The starting design is a 94-residue minibinder that lays two helices, and the loop between them, across holo-[acyl-carrier-protein] synthase from Ideonella. Every structure and binding effect described here, however believable, is computed rather than measured.

Target sequence: MMSALQIDPQWVAQALPGQRLCAGIDTVALSSLRESLSAFGPRFVQRLFTAQEQAVAAESTDGGVERLAARFAAKEAVIKAFGLSEVGVDWRDIEVWRTPSGAPELRLHGRAWAHAQALGVRSMTLSMSHDGDQACALVVALAEGPIKP

Starting binder sequence: RRRFSPAEREAIRLLRRLQRMMREDPEGFAEEFANADPDSPFSREMRRSMESLRSEPVEFADDLKLFFYFVGKYGPKRPSFPKVFGNELLREAE

This is the structural model for those sequences.
């Protein structure tokens, strides 16, 4: 049973007048990810996921695909939230890092970071969930600066 | 800065054509790949290119094969995914 996607109310409470919300959501079938892993093996993982993301997946004896699928969905959610489909970014520059508490945290690097800064992105939050054959991710961000009509 | 084999250069040309199609004719792109027909003209070109790249021991050749795989698998339903990936490969190729 899939857990609800939730945004920390204290993060929401920090929004200031005049800030913009950017949001993206994505779902990924675990079976689809398994097909890609079978077809291309290590290169698929190495090209799309950071070493840290791979290490998190490797901690599970039977849940590694779920963790990779959730991170795939999170990266897609970021691309949607910041309109990166027209920008060539390295997928590993969109990183889901695990905090010491075990909570996921988005970290952007390289061109993904540069683009987010150009958009005025000030803070981001990530929620991920998986159950059965589905993984999903929701990204919400607060950005400063005018939304031009 | 990069020197590319003949197989890589052919694959980069095909990559550019697919990126242009995704950008300029997204409906035609979707129709071309909607049924994942392995014998469509683009599917045959991609398969031939992937076969030529198989003997290349460099990571960039593997990335090009991955791109063609993504076009076939995700293009009809998630066209932004191969588009983003392909744009990054073109930047790496200059």
């Amino acid at each position: 049973m899939m857990s609800a996607l939730q945004i920390d109310p204290q993060w929401v409470a920090q929004a200031l007048p005049g800030q913009r919300l950017c949001a993206g959501i994505d779902t990924v079938a675990l079976s689809s990810l398994r097909e890609s892993l079978s077809a291309f093996g290590p290169r698929f993982v190495q090209r799309l996921f950071t070493a840290q993301e791979q290490a998190v997946a490797a901690e599970s004896t039977d849940g590694g695909v779920e963790r990779l699928a959730a991170r795939f969905a999170a990266k897609e959610a970021v691309i949607k939230a910041f309109g990166l489909s027209e920008v060539g970014v390295d997928w590993r520059d969109i990183e889901v890092w695990r905090t010491p508490s075990g909570a996921p945290e988005l970290r952007l690097h390289g061109r993904a970071w540069a683009h987010a800064q150009a958009l005025g992105v000030r803070s981001m939050t990530l929620s991920m969930s998986h159950d059965g054959d589905q993984a999903c991710a929701l990204v919400v961000a607060l950005a400063e600066g005018p939304i031009k009509p | 800065r990069r020197r590319f084999s003949p197989a890589e250069r052919e694959a980069i040309r095909l990559l550019r054509r697919l990126q242009r199609m995704m950008r300029e004719d997204p409906e035609g792109f979707a129709e071309e790949f909607a049924n994942a027909d392995p014998d469509s003209p683009f599917s045959r070109e991609m398969r031939r290119s992937m076969e030529s790249l198989r003997s290349e021991p460099v990571e960039f050749a593997d990335d090009l094969k991955l791109f063609f795989y993504f076009v076939g698998k995700y293009g009809p339903k998630r066209p932004s995914f191969p588009k983003v990936f392909g744009n990054e490969l073109l930047r790496e190729a200059e």

On binder helix 4, Glu59 and Asp63 face the target's Arg43 and Arg47, while Leu66, Tyr69 and Phe70 cover a hydrophobic patch around target Phe40 and Phe44. From the loop, binder Arg78 pairs with target Asp26 and Glu76. Helix 5 sets binder Phe81, Val84 and Phe85 against a nonpolar surface that includes target Leu48, Phe72, Ile79 and Trp91. Each step modifies the current lead, the best design so far.

Step 1 makes p.Val84Leu + p.Phe85Ile + p.Leu89Phe, and predicted affinity falls sharply. Binder Val84 originally rests on target Ile79 and Ser85, Phe85 lies against target Arg47 and Leu48, and Leu89 grazes that same arginine. The variant cannot be placed reliably. All three replacements stay hydrophobic, which suggests that shape matters here as well as greasiness.

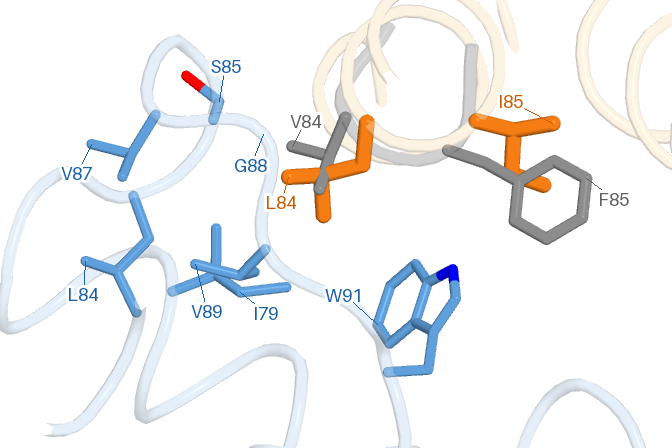
The site of p.Val84Leu + p.Phe85Ile, with old side chains in gray, new ones in orange and target residues, including Ile79, Ser85 and Trp91, in blue. Only one of the repeated predictions is pictured each time, with dashes for its possible hydrogen bonds; the discussion ignores those that don't recur across predictions.

Step 2, p.Glu59Asp + p.Asn87Val + p.Leu89Arg, ranks far lower than the starting design. In that design, binder Glu59 forms a salt bridge with target Arg43, while binder Asn87 and Leu89 only skim the surface. A new arginine near target Arg47 might be repelled, but there is no dependable model of the complex to check this against.

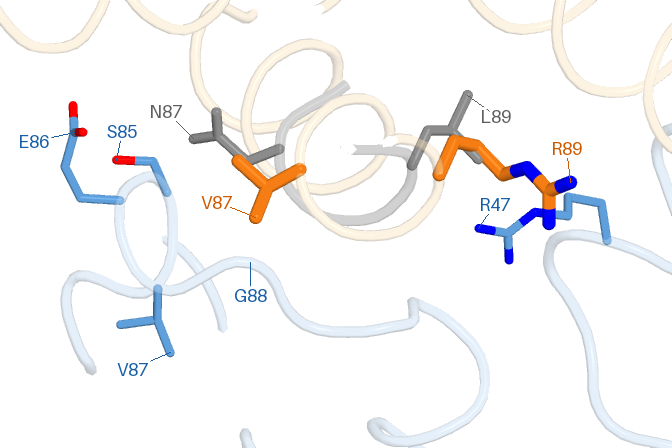
A view of p.Asn87Val + p.Leu89Arg with target Arg47, Ser85 and Glu86.

Step 3 brings p.Val58Thr + p.Leu66Met + p.Glu88Gln and gives a better predicted binder. Binder position 58 makes no lasting contact in either form. The flexible Met66 keeps the leucine's contacts with target Phe40, Phe44 and Arg47 and also reaches Arg43. Binder Gln88 lies against target Asp90 without the glutamate's negative charge. Wider packing or relief of repulsion could each explain the gain, which comes despite a lost hydrogen bond from binder Tyr69 to target Ser36. All three replacements carry forward.

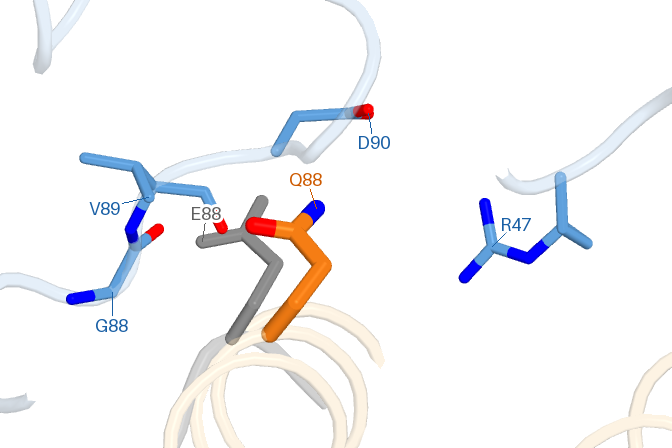
The replacement p.Glu88Gln beside target Val89 and Asp90.

With step 4, p.Lys65Arg + p.Tyr69Met + p.Ser80Arg, predicted affinity rises. Binder position 65 loses its faint touch on target Phe40, and Met69 keeps that phenylalanine but gives up target Ser36 and Ala39. At binder position 80, a hydrogen bond to target Glu76 is traded for contact with target Ile79 and Lys80. The arginine's long chain may pack well enough to offset the neighbouring positive charge, though the contacts give no clear explanation. This variant becomes the current lead.

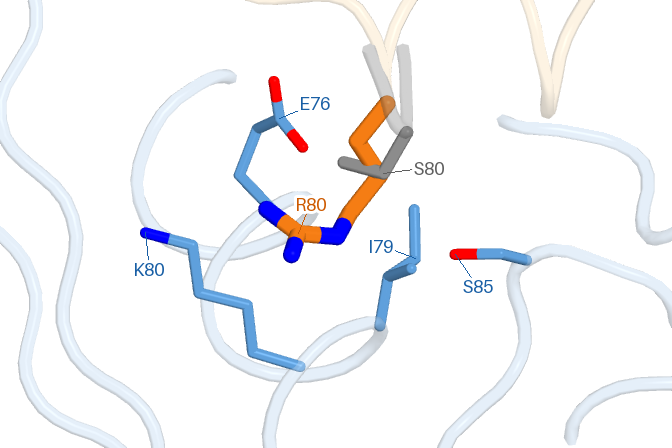
The replacement p.Ser80Arg among target Glu76, Ile79 and Lys80.

Step 5, p.Glu59Asp + p.Met69Tyr + p.Phe70Ile, is predicted to stabilize the complex. Binder Asp59 keeps the salt bridge to target Arg43, and the restored Tyr69 hydrogen-bonds to target Ser36 while covering Ala39 and Phe40. Binder Ile70 lets go of target Phe40 and Phe44, yet nearby binder Tyr74 gains a hydrogen bond to the backbone of target Ser32. Perhaps the smaller side chain lets the helix settle differently. The current lead takes all three, including the aspartate that belonged to a losing set in step 2.

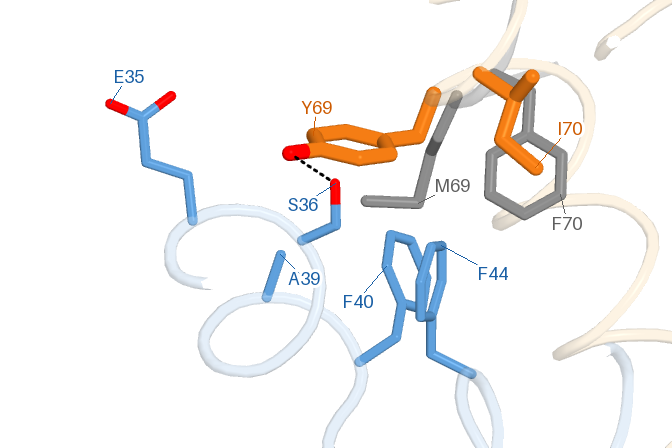
A view of p.Met69Tyr + p.Phe70Ile with target Ser36, Ala39, Phe40 and Phe44.

Step 6 tries p.Lys73Ile + p.Phe85Asp + p.Gln88Gly, which is far inferior by the score. In the current lead, binder Lys73 pairs with target Glu35, Phe85 touches target Arg47, Leu48 and Trp91, and Gln88 hydrogen-bonds to target Asp90 and the Trp91 backbone. The variant sits in another orientation, with none of the new residues engaged. A carboxylate is probably costly on that largely nonpolar surface, and glycine tends to weaken helices.

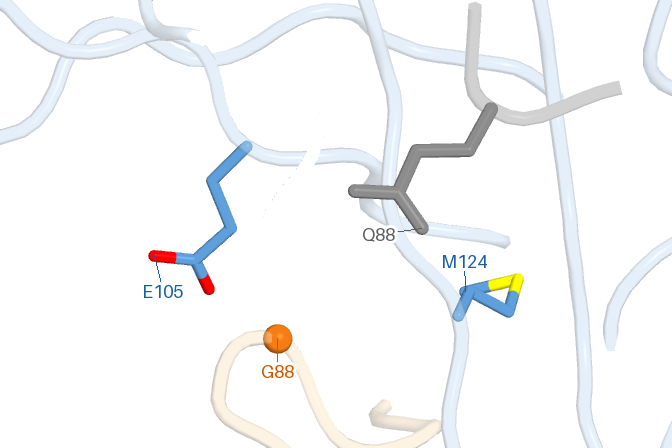
The site of p.Gln88Gly, with the old binder laid onto the new pose, near target Glu105 and Met124.

Step 7, p.Arg23Tyr + p.Arg80Tyr + p.Arg91Lys, yields a poorer predicted binder. Binder position 23 still touches target Glu86, and Tyr80 meets target Ile79 and Lys80 without the charge conflict. Binder Lys91, however, loses the arginine's hydrogen bond to the backbone of target Gly88 while staying near the positive target Arg111. Binder Asn87 also loses its bond to the backbone of target Ser85. These losses may outweigh any benefit from the tyrosines.

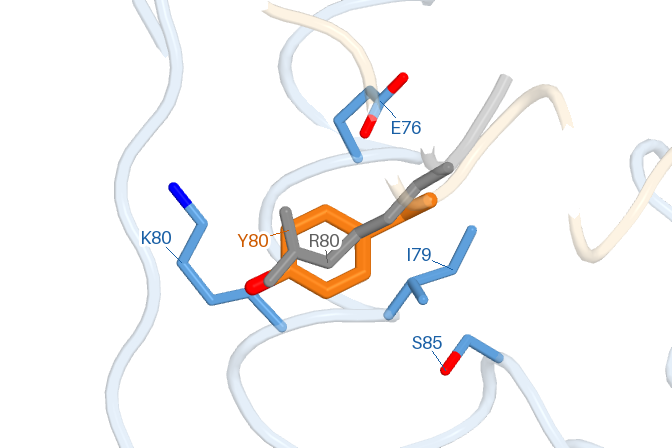
The replacement p.Arg80Tyr next to target Ile79 and Lys80.

In step 8, p.Tyr74Met + p.Asn87His + p.Arg91Ala, predicted affinity falls steeply. Binder Met74 has no hydroxyl to maintain the tyrosine's hydrogen bonds to target Ser32 and Ser36. Binder His87 leans on target Glu86 instead of bonding to the Ser85 backbone, and the short Ala91 only brushes target Gly88 and Arg111. Stripping hydrogen bonds from both helices at once is a likely cause.

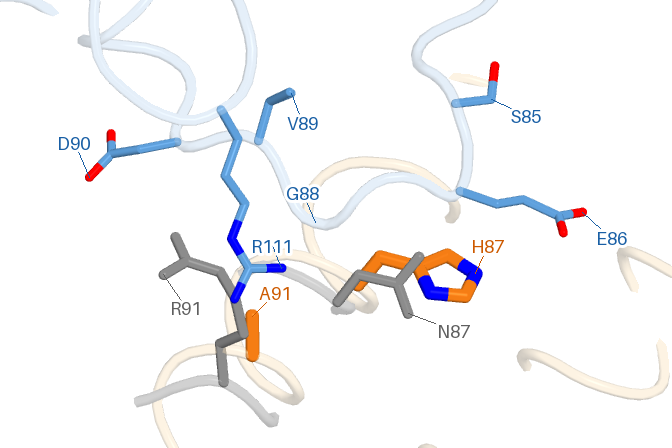
A view of p.Asn87His + p.Arg91Ala with target Ser85, Glu86, Gly88 and Arg111.

Step 9 introduces p.Asp59Ser + p.Arg78Lys + p.Phe81Ile and ranks much lower. In the current lead, binder Arg78 bridges target Asp26 and Glu76 and bonds to the Thr27 backbone, while Phe81 nestles among target Phe44, Leu48, Phe72 and Trp91. The variant docks differently and loses all of this, along with the pairing of binder Asp59 and target Arg43. With three anchors changed together, none can be singled out.

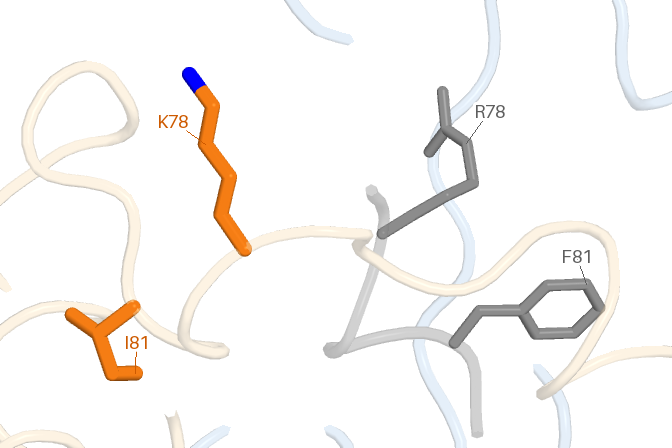
The site of p.Arg78Lys + p.Phe81Ile, with the old binder laid onto the new pose and no target residue near enough to draw.

Step 10, p.Lys73Glu + p.Phe85Thr + p.Arg91Tyr, is predicted to destabilize the complex greatly. The binder slides, its Glu73 and Tyr91 find no stable partners, and its Thr85 merely grazes target Lys80. An acid in place of the lysine that faced target Glu35 plausibly turns attraction into repulsion, and threonine is probably too small to cover target Leu48 and Trp91.

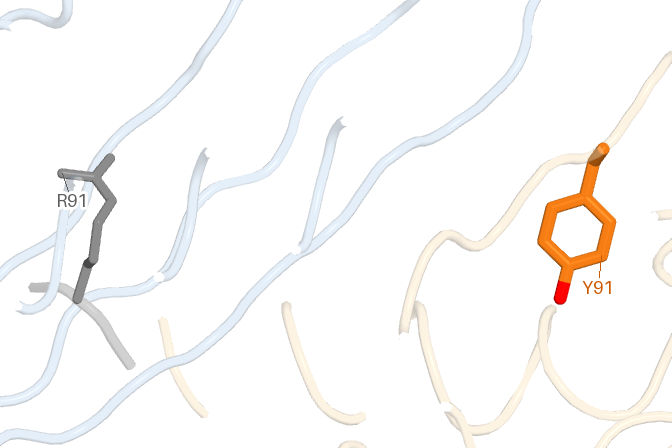
The site of p.Arg91Tyr, with the old binder laid onto the new pose and no target residue within drawing range.

Step 11 makes p.Lys73Leu + p.Arg78Leu + p.Val84Ala, a much poorer predicted binder. Both leucines still touch the target, Leu73 at Ser32 and Glu35 and Leu78 at Val28 and Glu76, but neither can form the former salt bridges. Binder Ala84 keeps target Ile79 and loses Ser85 and Trp91. Nonpolar contact seems a weak substitute for charge pairing at these acidic sites, although the smaller alanine may share the blame.

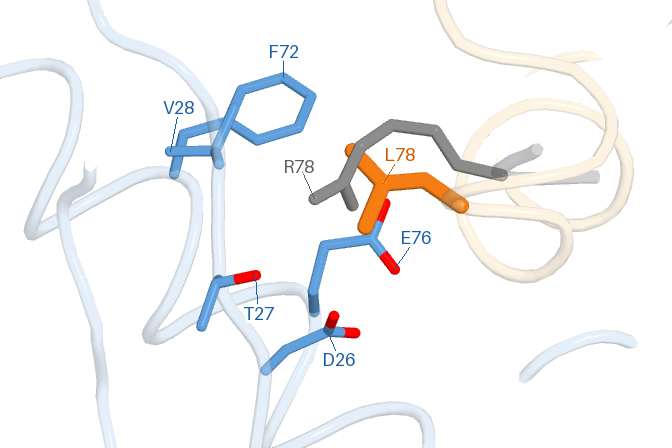
The replacement p.Arg78Leu with target Asp26, Val28 and Glu76.

Step 12, p.Arg78Lys + p.Phe81Met + p.Glu92Ala, is greatly inferior by the score. In a displaced binder, Lys78 holds target Asp26 and Thr27 but misses Glu76. Binder Met81 retains the aromatic neighbours but loses target Leu48, and Ala92 forfeits a salt bridge to target Arg47. Even conservative replacements can shed contacts: arginine's broad guanidinium group appears able to span two acids where lysine serves one.

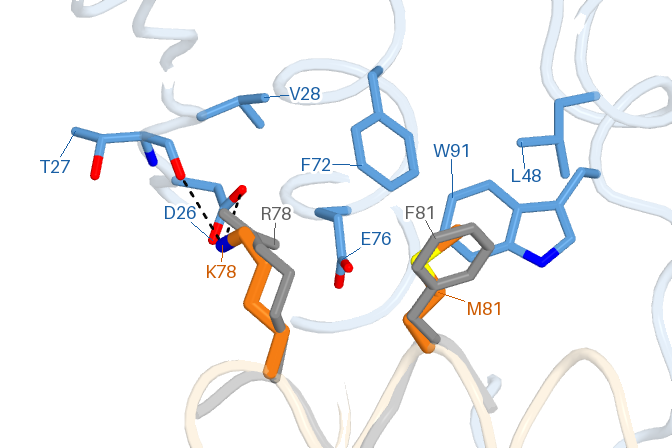
A view of p.Arg78Lys + p.Phe81Met with target Asp26, Leu48, Phe72, Glu76 and Trp91.

After step 13, p.Asp63Tyr + p.Arg80Ser + p.Phe85Arg, predicted affinity falls a long way. No trustworthy arrangement emerges, so only the old contacts offer clues. Tyrosine cannot reproduce binder Asp63's salt bridges to target Arg43 and Arg47, and binder Arg85 would bring positive charge toward target Arg47 and Leu48. Binder Ser80, already present in the starting design, is a less likely culprit.

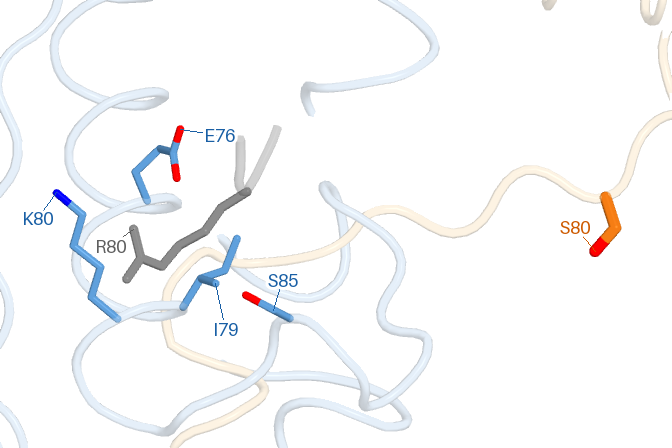
The site of p.Arg80Ser, with the variant laid onto the earlier design's pose, near target Glu76, Ile79 and Lys80.

Step 14 combines p.Asp63Val + p.Lys73Tyr + p.Asn87Phe and ranks far below the current lead. The replacements remove the binder's charges facing target Arg43, Arg47 and Glu35 at these positions, along with the amide that bonds to the backbone of target Ser85. Where the variant sits is uncertain, possibly because these polar pairings help to align the helices.

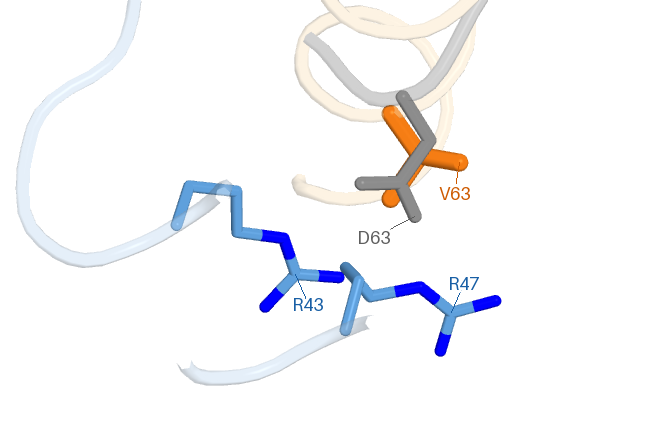
The site of p.Asp63Val, with the variant laid onto the earlier design's pose, beside target Arg43 and Arg47.

Step 15, p.Asp63Lys + p.Tyr69His + p.Arg80Asp, is predicted to destabilize the complex severely. Binder His69 preserves the hydrogen bond to target Ser36, though not the contact with Ala39. Binder Lys63 lies against target Arg47 with no salt bridge, and Asp80 sits near the similarly charged target Glu76. The binder moves, and its Asp59 parts from target Arg43. The two charge reversals are the likeliest causes.

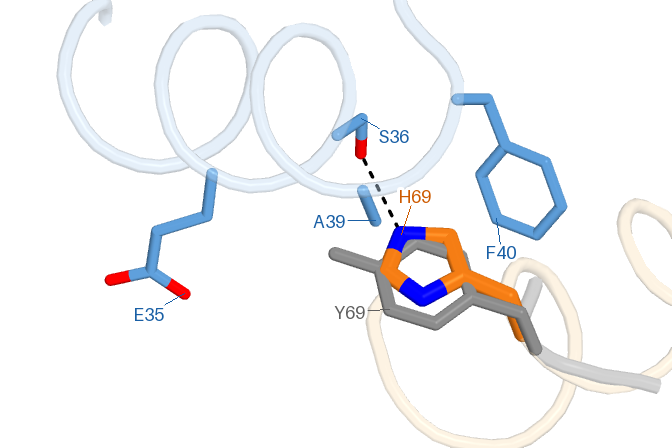
The replacement p.Tyr69His with target Ser36, Ala39 and Phe40.

Step 16 tries p.Met66Gln + p.Tyr69Lys + p.Gln88Leu and produces a far poorer predicted binder. Binder Met66 and Tyr69, which cover target Phe40, become more polar, while leucine cannot make binder Gln88's hydrogen bonds to target Asp90 and Trp91. The chemistry looks mismatched at both sites, but the variant's placement is too uncertain to show new contacts.

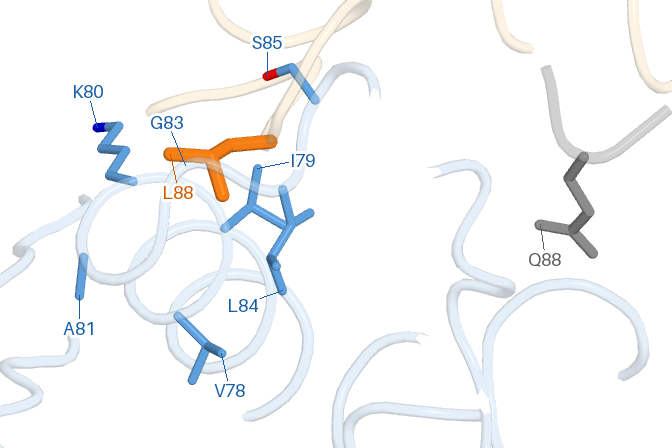
The site of p.Gln88Leu, with the variant laid onto the earlier design's pose and target Ile79, Lys80, Leu84 and Ser85 drawn.

The best design overall comes from step 5 and ranks far higher than the start, with a confidently predicted interface. It carries p.Val58Thr + p.Glu59Asp + p.Lys65Arg + p.Leu66Met + p.Phe70Ile + p.Ser80Arg + p.Glu88Gln.

Final binder sequence: RRRFSPAEREAIRLLRRLQRMMREDPEGFAEEFANADPDSPFSREMRRSMESLRSEPTDFADDLRMFFYIVGKYGPKRPRFPKVFGNQLLREAE

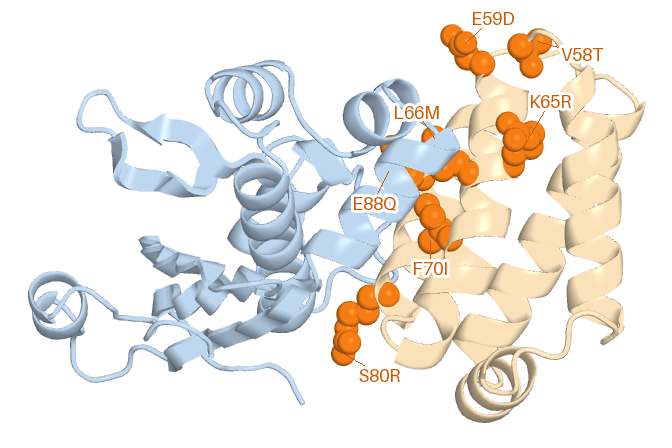
The whole final complex, with the target in pale blue, the binder in pale orange and side chains that differ from the start as orange spheres.

The predictions favor a binder with a well-fitted hydrophobic centre and matched polar groups around it, although no replacement is tested alone. In the centre, they favor binder Phe81, Val84 and Phe85 over target Leu48, Phe72, Ile79 and Trp91, with binder Met66 and Tyr69 over target Phe40. Around it, they favor acids at binder positions 59, 63 and 92 for target Arg43 and Arg47, lysine at 73 for target Glu35, and arginine at 78 for target Asp26 and Glu76. A neutral amide at binder position 88 appears to suit target Asp90, and binder Tyr74, Asn87 and Arg91 supply hydrogen bonds to the target's backbone. The predictions argue against shrinking or charging the two central phenylalanines, removing or reversing the paired charges, and trading the surrounding hydrogen bonds for nonpolar contact.